Side-chain replacements in a nanobody modelled against a Massilia DUF3887 protein

The starting design was a 120-residue nanobody, modelled with all three of its CDR loops against helices and loops of its target, a DUF3887 domain-containing protein from Massilia. Every structure and every change in binding described here was computed, and none was measured. Residues are numbered sequentially along each chain, without an antibody numbering scheme.

Target sequence: MMRSTMRLCCPILLAILTLSGCWLNSVEDQARKLGQRKFTPAAWGSASQVERAEMTASFLDQYDTKNFTRKDIEALLGTQTGYYDYDSNIVYVVGPDTVKNMYGKGYLLIFEANKNNGKIDKVFFDPEVQ

Starting nanobody: QVQLQESGGGLVQPGGSLRLSCAASGSDFVLPDMGWYRQDPGKGRELVALISIGGSTKYAGSVKGRFTISRDNAKNTVYLEMSSLKPEDTAVYYCNAKLYRKGQSGTEFWGQGTQVTVSS

Structure prediction before any mutation:
Amino acid sequence: MMRSTMRLCCPILLAILTLSGCWLNSVEDQARKLGQRKFTPAAWGSASQVERAEMTASFLDQYDTKNFTRKDIEALLGTQTGYYDYDSNIVYVVGPDTVKNMYGKGYLLIFEANKNNGKIDKVFFDPEVQ
Amino acid sequence: QVQLQESGGGLVQPGGSLRLSCAASGSDFVLPDMGWYRQDPGKGRELVALISIGGSTKYAGSVKGRFTISRDNAKNTVYLEMSSLKPEDTAVYYCNAKLYRKGQSGTEFWGQGTQVTVSS
Repeated sequence: MMRSTMRLCCPILLAILTLSGCWLNSVEDQARKLGQRKFTPAAWGSASQVERAEMTASFLDQYDTKNFTRKDIEALLGTQTGYYDYDSNIVYVVGPDTVKNMYGKGYLLIFEANKNNGKIDKVFFDPEVQ
Repeated sequence: QVQLQESGGGLVQPGGSLRLSCAASGSDFVLPDMGWYRQDPGKGRELVALISIGGSTKYAGSVKGRFTISRDNAKNTVYLEMSSLKPEDTAVYYCNAKLYRKGQSGTEFWGQGTQVTVSS
């Protein structure tokens, strides 16, 4: 049971009209929508931007990246390809160029680092995968 | 399913060198954390060295400067280069690996150990 990812539904039944707005959409659920291709570091290294999106669910299933460092992420995913907010974050552009993000095209897969210790706190997409 | 196999132990004179290897099998993915522990008879296992998947290392104070841990991620293998060996380094050396999966606390794997004896 994914208690940490399904914390809240809308508390009011009248919010039935709030379609997907009541749903928690975990990073893992979002990644599964992009595909279930098996992740290996070698396959990721030679993959296109779209193919990397297809491997992301497999990556997140294989590794709990909480408390990983930048070097740990880079050992698996290689040099980052995107940018989000702060230099401490590690960011990969995945998915099709028909998606737009704050800085360009594609989904940003963001490994957000704690500024105090540089370890990964949170993994998310921007924009969210529908 | 993950199995760790140490090699490279043996008898060596004080001041000598040894290289320990530990190969992981039964896994098709790179193990996040690997390392070496050692144990004297009747005592608990003590940390010797750790290495992360990204190459960050940590050493026990008693071995710092004399031992070097390294890894080959493609082979899922960790090494311990031991130099300037002392009688106090005599112990059974155990390979350790930690795996972190979503929804689980860390899982540890241990090898069966390899004897290192430093004696004149």

In CDR1, Asp28 formed a salt bridge with target Lys38, and Val30 made a backbone hydrogen bond to target Tyr63. In CDR2, Ser52 and the backbone of Gly54 hydrogen-bonded to target Asp72, while Ile53 rested against Asp72 and Leu76. In CDR3, Tyr100 paired backbone to backbone with target Asp64, and Lys102 lay against target Glu28. Each mutant was built on and compared with the best design so far, called the reference. All replacements were in the nanobody.

The first mutant, F29G, removed a CDR1 ring that only grazed target Gln62 and Tyr63. It was predicted to bind worse, and could not be placed reliably on the target. Glycine offers no side chain and frees the backbone, so the loop may have lost support.

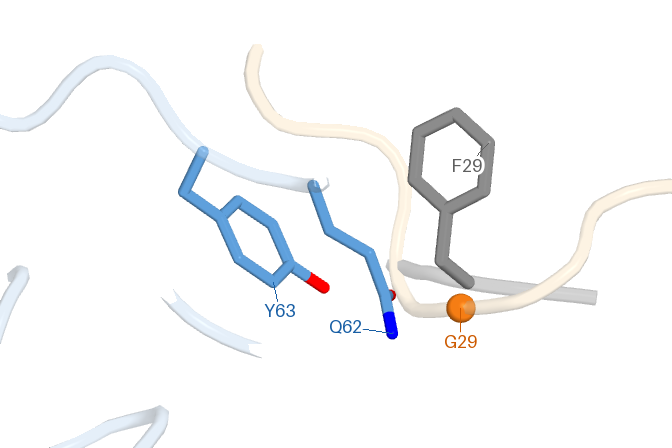
F29G beside target Gln62 and Tyr63, with the old side chain gray, the new one orange and target residues blue. Here and below, any dashes link polar atoms that lie close in one sampled model; some don't hold up in repeat predictions, and the text doesn't count them.

V30A trimmed the neighboring valine, whose backbone bonded to target Tyr63. Computed binding was essentially unchanged, and the starting design remained the reference. Alanine kept the hydrogen bond, which needs only main-chain atoms.

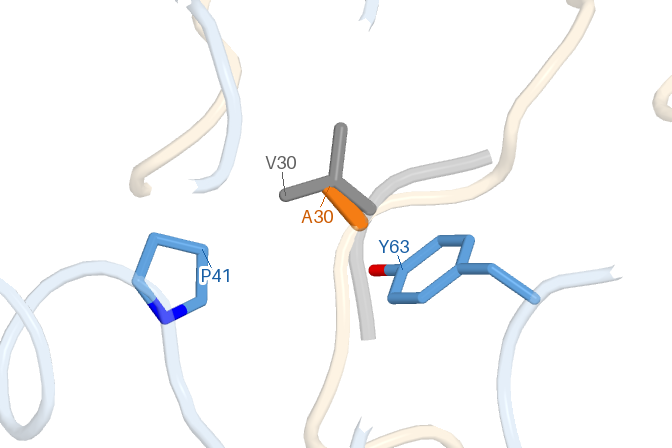
V30A with target Pro41 and Tyr63.

In CDR2, G54Y put a large ring on the glycine whose backbone bonded to target Asp72. Computed binding went down, and no dependable pose emerged. A backbone this close to the target helix probably leaves little room for a bulky side chain.

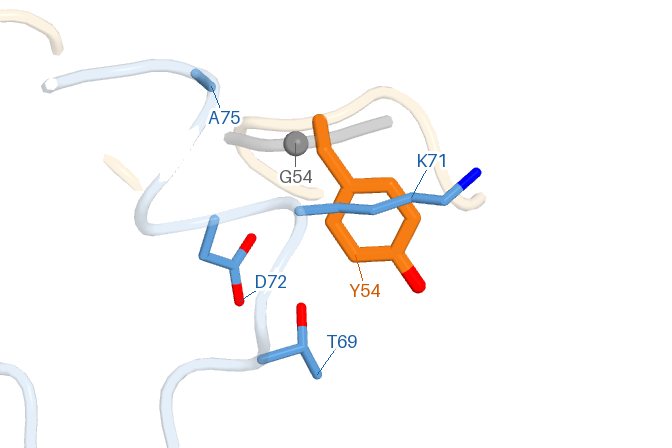
G54Y with target Thr69, Lys71, Asp72 and Ala75.

S56D gave a negative charge to a CDR2 position where serine just reached target Lys71. This mutant was predicted to bind better and became the reference. Asp56 formed a salt bridge with the lysine, so the gain likely came from turning a marginal contact into a pair of opposite charges.

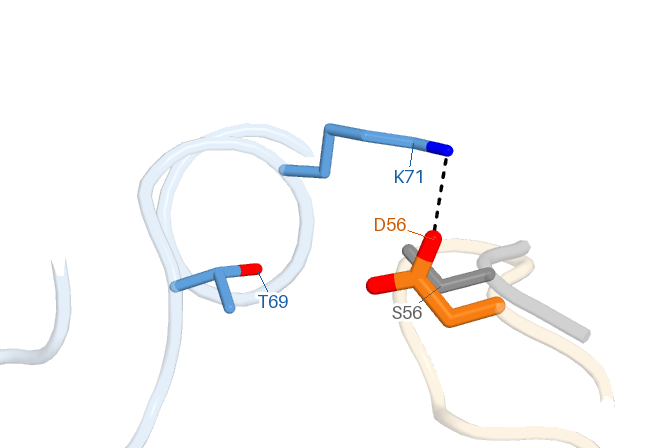
S56D near target Thr69 and Lys71.

F29L exchanged the CDR1 phenylalanine, which now rested on target Gln62, for an aliphatic residue. Predicted binding held about level, and the replacement was not kept. Leucine lay against both Gln62 and Tyr63, suggesting that a nonpolar side chain could serve here without being aromatic.

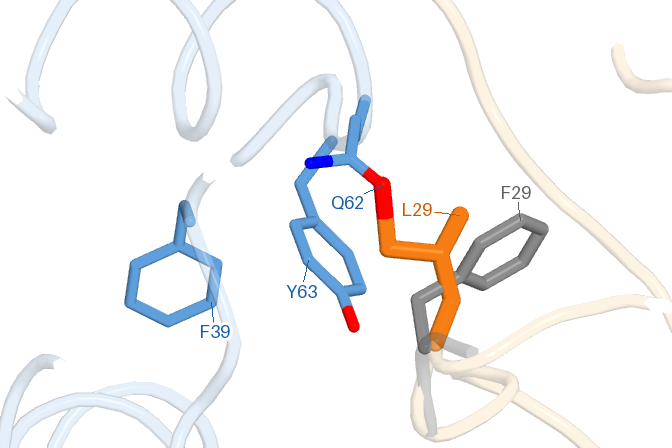
F29L with target Phe39, Gln62 and Tyr63.

I53S substituted a small polar residue for the CDR2 isoleucine that leaned on target Asp72 and Leu76. Computed binding fell sharply, leaving the nanobody without a trustworthy placement. Serine presumably could not cover the greasy surface of Leu76 as isoleucine had.

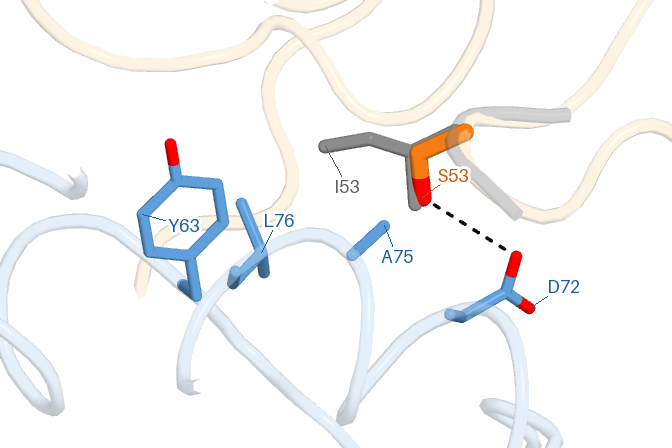
I53S with target Tyr63, Asp72, Ala75 and Leu76.

P32I replaced the CDR1 proline that sat against target Tyr63. The prediction was for worse binding, with no reliable pose from which to read contacts. Isoleucine is also nonpolar, so the loss may reflect proline's compact shape or the way its ring restrains the backbone.

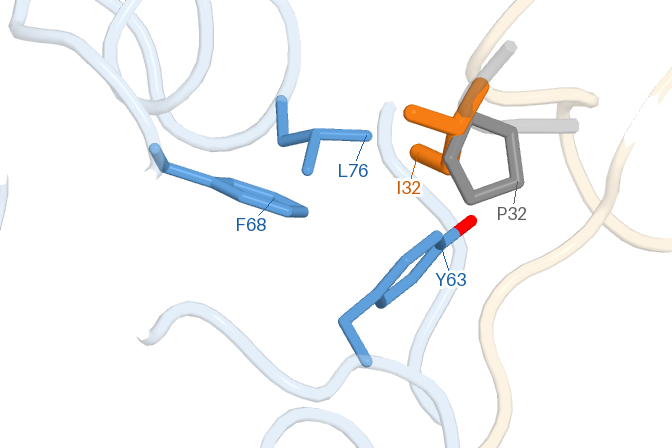
P32I with target Tyr63, Phe68 and Leu76.

F29I tried a different aliphatic residue in place of the phenylalanine touching target Gln62. Computed binding went up, and this mutant, which also carried S56D, became the reference. Ile29 nestled against Gln62 and Tyr63. Leucine had reached the same partners without a gain, so the contacts alone do not explain the result. Isoleucine's branch next to the backbone may have fitted or steadied the loop better.

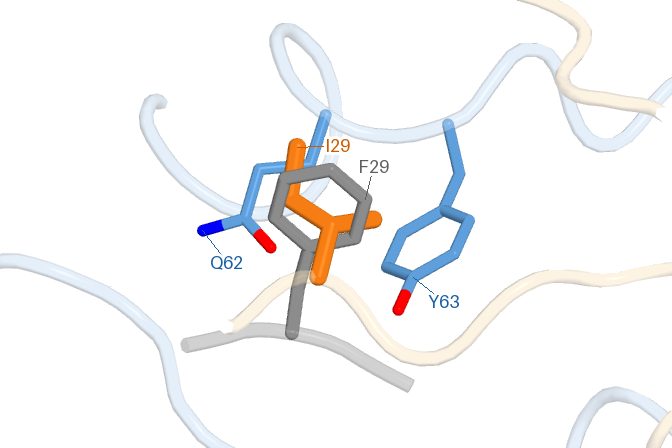
F29I against target Gln62 and Tyr63.

P32D+Y100Q changed two loops at once. Pro32 had been lying against target Tyr63 and Phe68, and Tyr100 made the backbone pairing with target Asp64. The double mutant was predicted to bind much worse. Gln100 preserved the pairing, but Asp32 only skimmed the two rings. Nanobody Ile53 shifted from Asp72 to Phe68, and Val30 met target Leu76. A charge beside an aromatic patch is a plausible cause, though the two replacements were not tested separately.

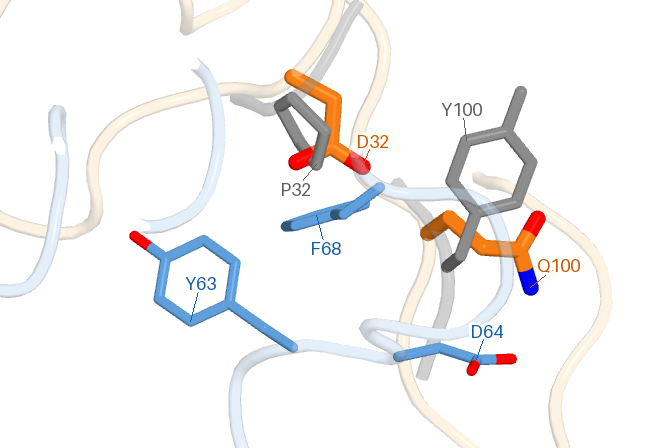
P32D+Y100Q with target Tyr63, Asp64 and Phe68.

D28I made a hydrophobic residue of the CDR1 aspartate that was salt-bridged to target Lys38. A large drop in computed binding followed. Ile28 still touched the lysine, and nanobody Lys102 picked up contact with target Glu28, but nonpolar contact apparently could not make up for the lost charge pair.

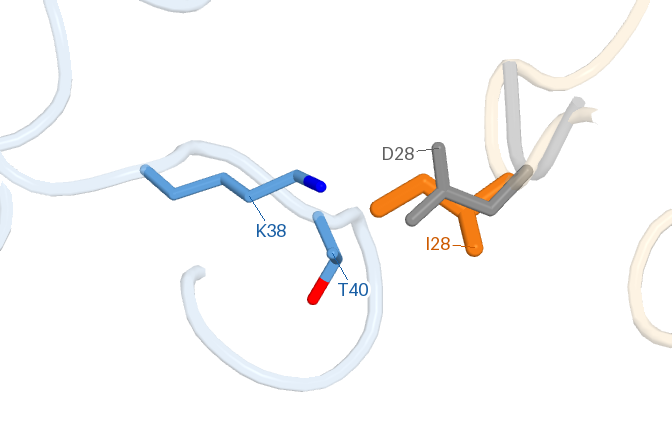
D28I near target Lys38 and Thr40.

S52R+Y100S altered the CDR2 serine that hydrogen-bonded to target Asp72, along with the CDR3 tyrosine paired with target Asp64. Together they were predicted to bind better, and both joined S56D and F29I in the reference. Arg52 formed a salt bridge with Asp72. Ser100 kept the backbone pairing and settled against target Phe68, while nanobody Pro32 eased away from that ring. Either the new charge pair or the smaller residue at 100 could have helped, and neither can be credited alone.

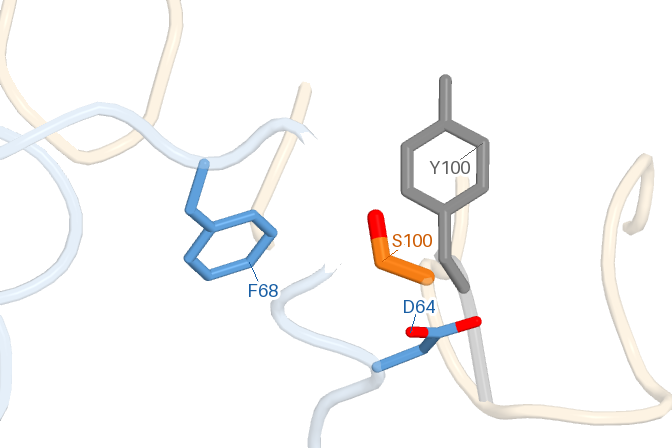
The Y100S replacement of S52R+Y100S, with target Asp64 and Phe68.

V30A was then made in this reference, where the valine lay against target Pro41 as well as bonding through its backbone to Tyr63. This time computed binding went down. The hydrogen bond survived and nanobody Lys102 gained contact with target Glu28, but alanine no longer reached Pro41. A replacement that had been neutral earlier probably became costly once the side chain had a contact to lose.

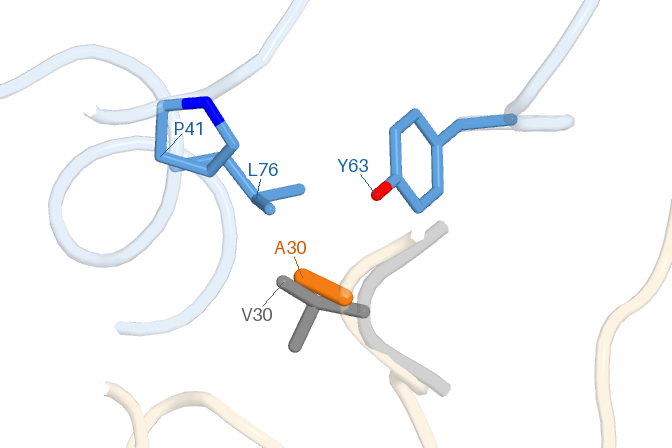
V30A with target Pro41, Tyr63 and Leu76.

G54L placed a branched nonpolar side chain on the glycine bonded to target Asp72. Predicted binding was far worse, and the complex could not be modelled with confidence. As with tyrosine, crowding is a likely reason, although the loop may also need a backbone shape that glycine adopts most easily.

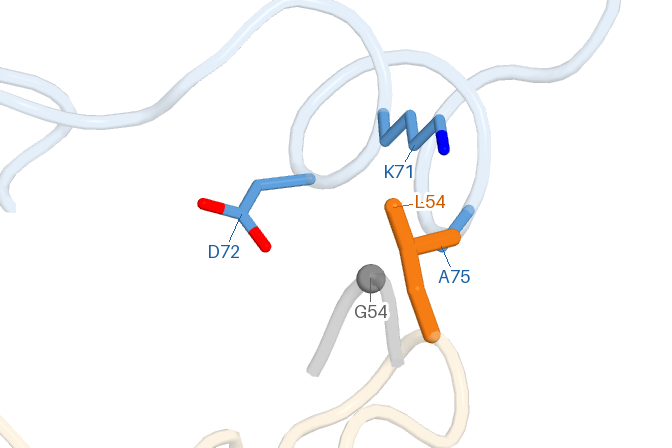
G54L with target Lys71, Asp72 and Ala75.

K102N shortened and neutralized the CDR3 lysine, which in this reference lay along target Asp64. The mutant was predicted to bind worse. Asn102 made only glancing contact with target Glu28, Leu60 and Asp64. Nanobody Gly103 gained a backbone hydrogen bond to Asp64 and Pro32 returned to Phe68, but these evidently did not compensate. Lysine's reach and positive charge may both suit this acidic area.

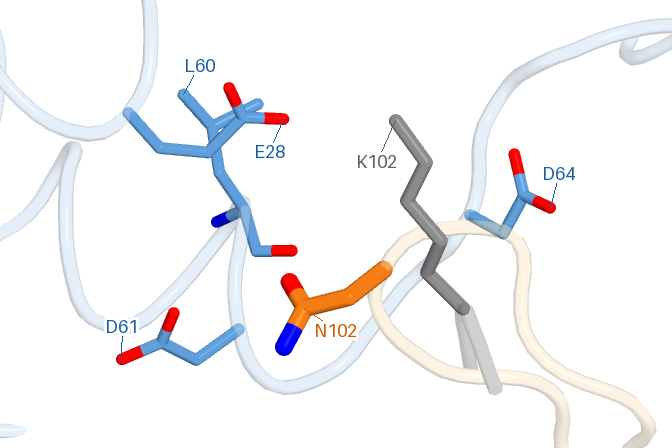
K102N with target Glu28, Leu60, Asp61 and Asp64.

I53A cut the isoleucine resting on target Asp72 and Leu76 back to a methyl group. Computed binding dropped steeply. Ala53 scarcely reached Asp72 and Ala75 and had left Leu76, although nanobody Val30, Pro32 and Arg52 made new contacts with Leu76, Phe68 and Asp72, respectively. Taken with the serine mutant, this suggests that position 53 needs nonpolar bulk.

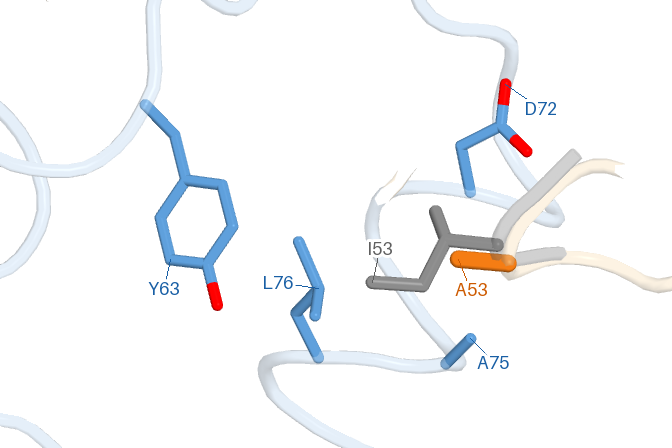
I53A with target Tyr63, Asp72, Ala75 and Leu76.

S100K introduced a positive charge where serine paired with the backbone of target Asp64 and touched Phe68. Predicted binding stayed about the same, so serine was retained. Lys100 kept the pairing and added a salt bridge to Asp64, but gave up Phe68. Nanobody Pro32 regained that ring, while Ile29 lost target Gln62. These changes may have offset one another, and an exposed salt bridge can be worth little when water competes for both charges.

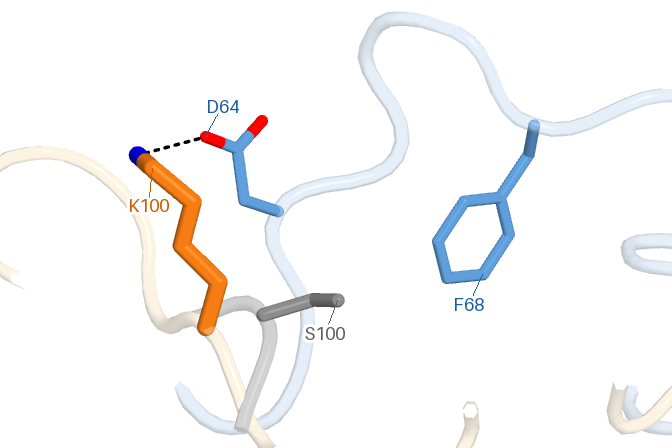
S100K with target Asp64 and Phe68.

P32S replaced the CDR1 proline, by now only lightly touching target Tyr63 and Phe68. The mutant was predicted to bind much worse. Ser32 held no lasting contact, and its surroundings rearranged. Nanobody Val30 lost target Pro41 and its hydrogen bond to Tyr63, lying against Gln62 and Tyr63 instead. Ile29 left Gln62, and Arg52 bonded to the backbone of target Asn67. Since every mutant lacking Pro32 fared worse, the proline probably held CDR1 in shape.

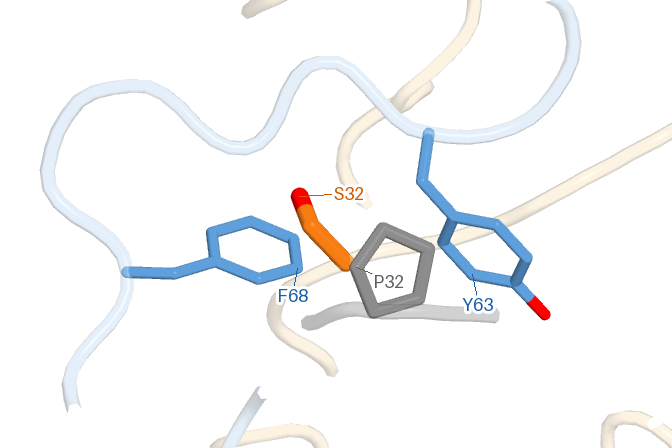
P32S with target Tyr63 and Phe68.

The best design overall was therefore F29I+S52R+S56D+Y100S. It was predicted to bind far better than the starting nanobody, although its modelled interface was only moderately confident.

Final nanobody: QVQLQESGGGLVQPGGSLRLSCAASGSDIVLPDMGWYRQDPGKGRELVALIRIGGDTKYAGSVKGRFTISRDNAKNTVYLEMSSLKPEDTAVYYCNAKLSRKGQSGTEFWGQGTQVTVSS

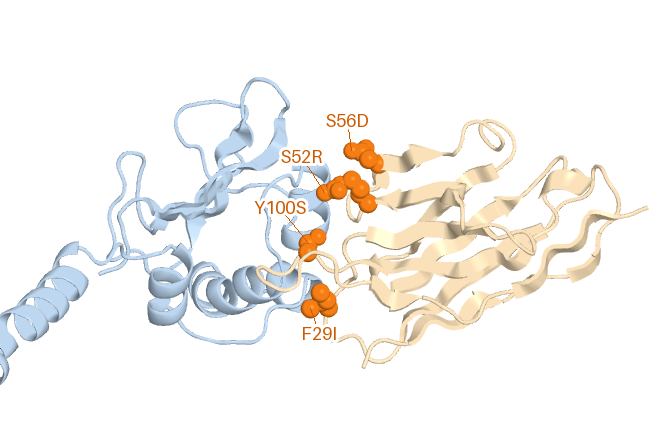
The final complex, with the target pale blue, the nanobody pale orange and the side chains that differ from the start as orange spheres.

On the target helix bearing Lys71, Asp72 and Leu76, the predictions favored matched charges around a nonpolar center in CDR2. That meant Asp56 opposite Lys71, a bulky Ile53 on Leu76, and Gly54 with its backbone bonded to Asp72. Arg52 opposite Asp72 fitted this pattern, though it was tested only together with Ser100.

Around target Pro41, Gln62 and Tyr63, the predictions favored branched nonpolar residues in CDR1, namely Ile29 and Val30, with Pro32 as the likely brace. They also favored keeping Asp28 near target Lys38, even though that salt bridge was not among the final model's main contacts. In CDR3, position 100 held its backbone bond to target Asp64 with every side chain tried, and serine and lysine did about equally well. Arg101 lay against target Gln62 but was never varied, and the long, positive Lys102 was preferred to asparagine beside Asp64.

The changes to avoid, according to these predictions, were shrinking Ile53 or Val30, adding bulk at Gly54, putting glycine at 29, replacing Pro32, and trading away the charged side chains of Asp28 or Lys102.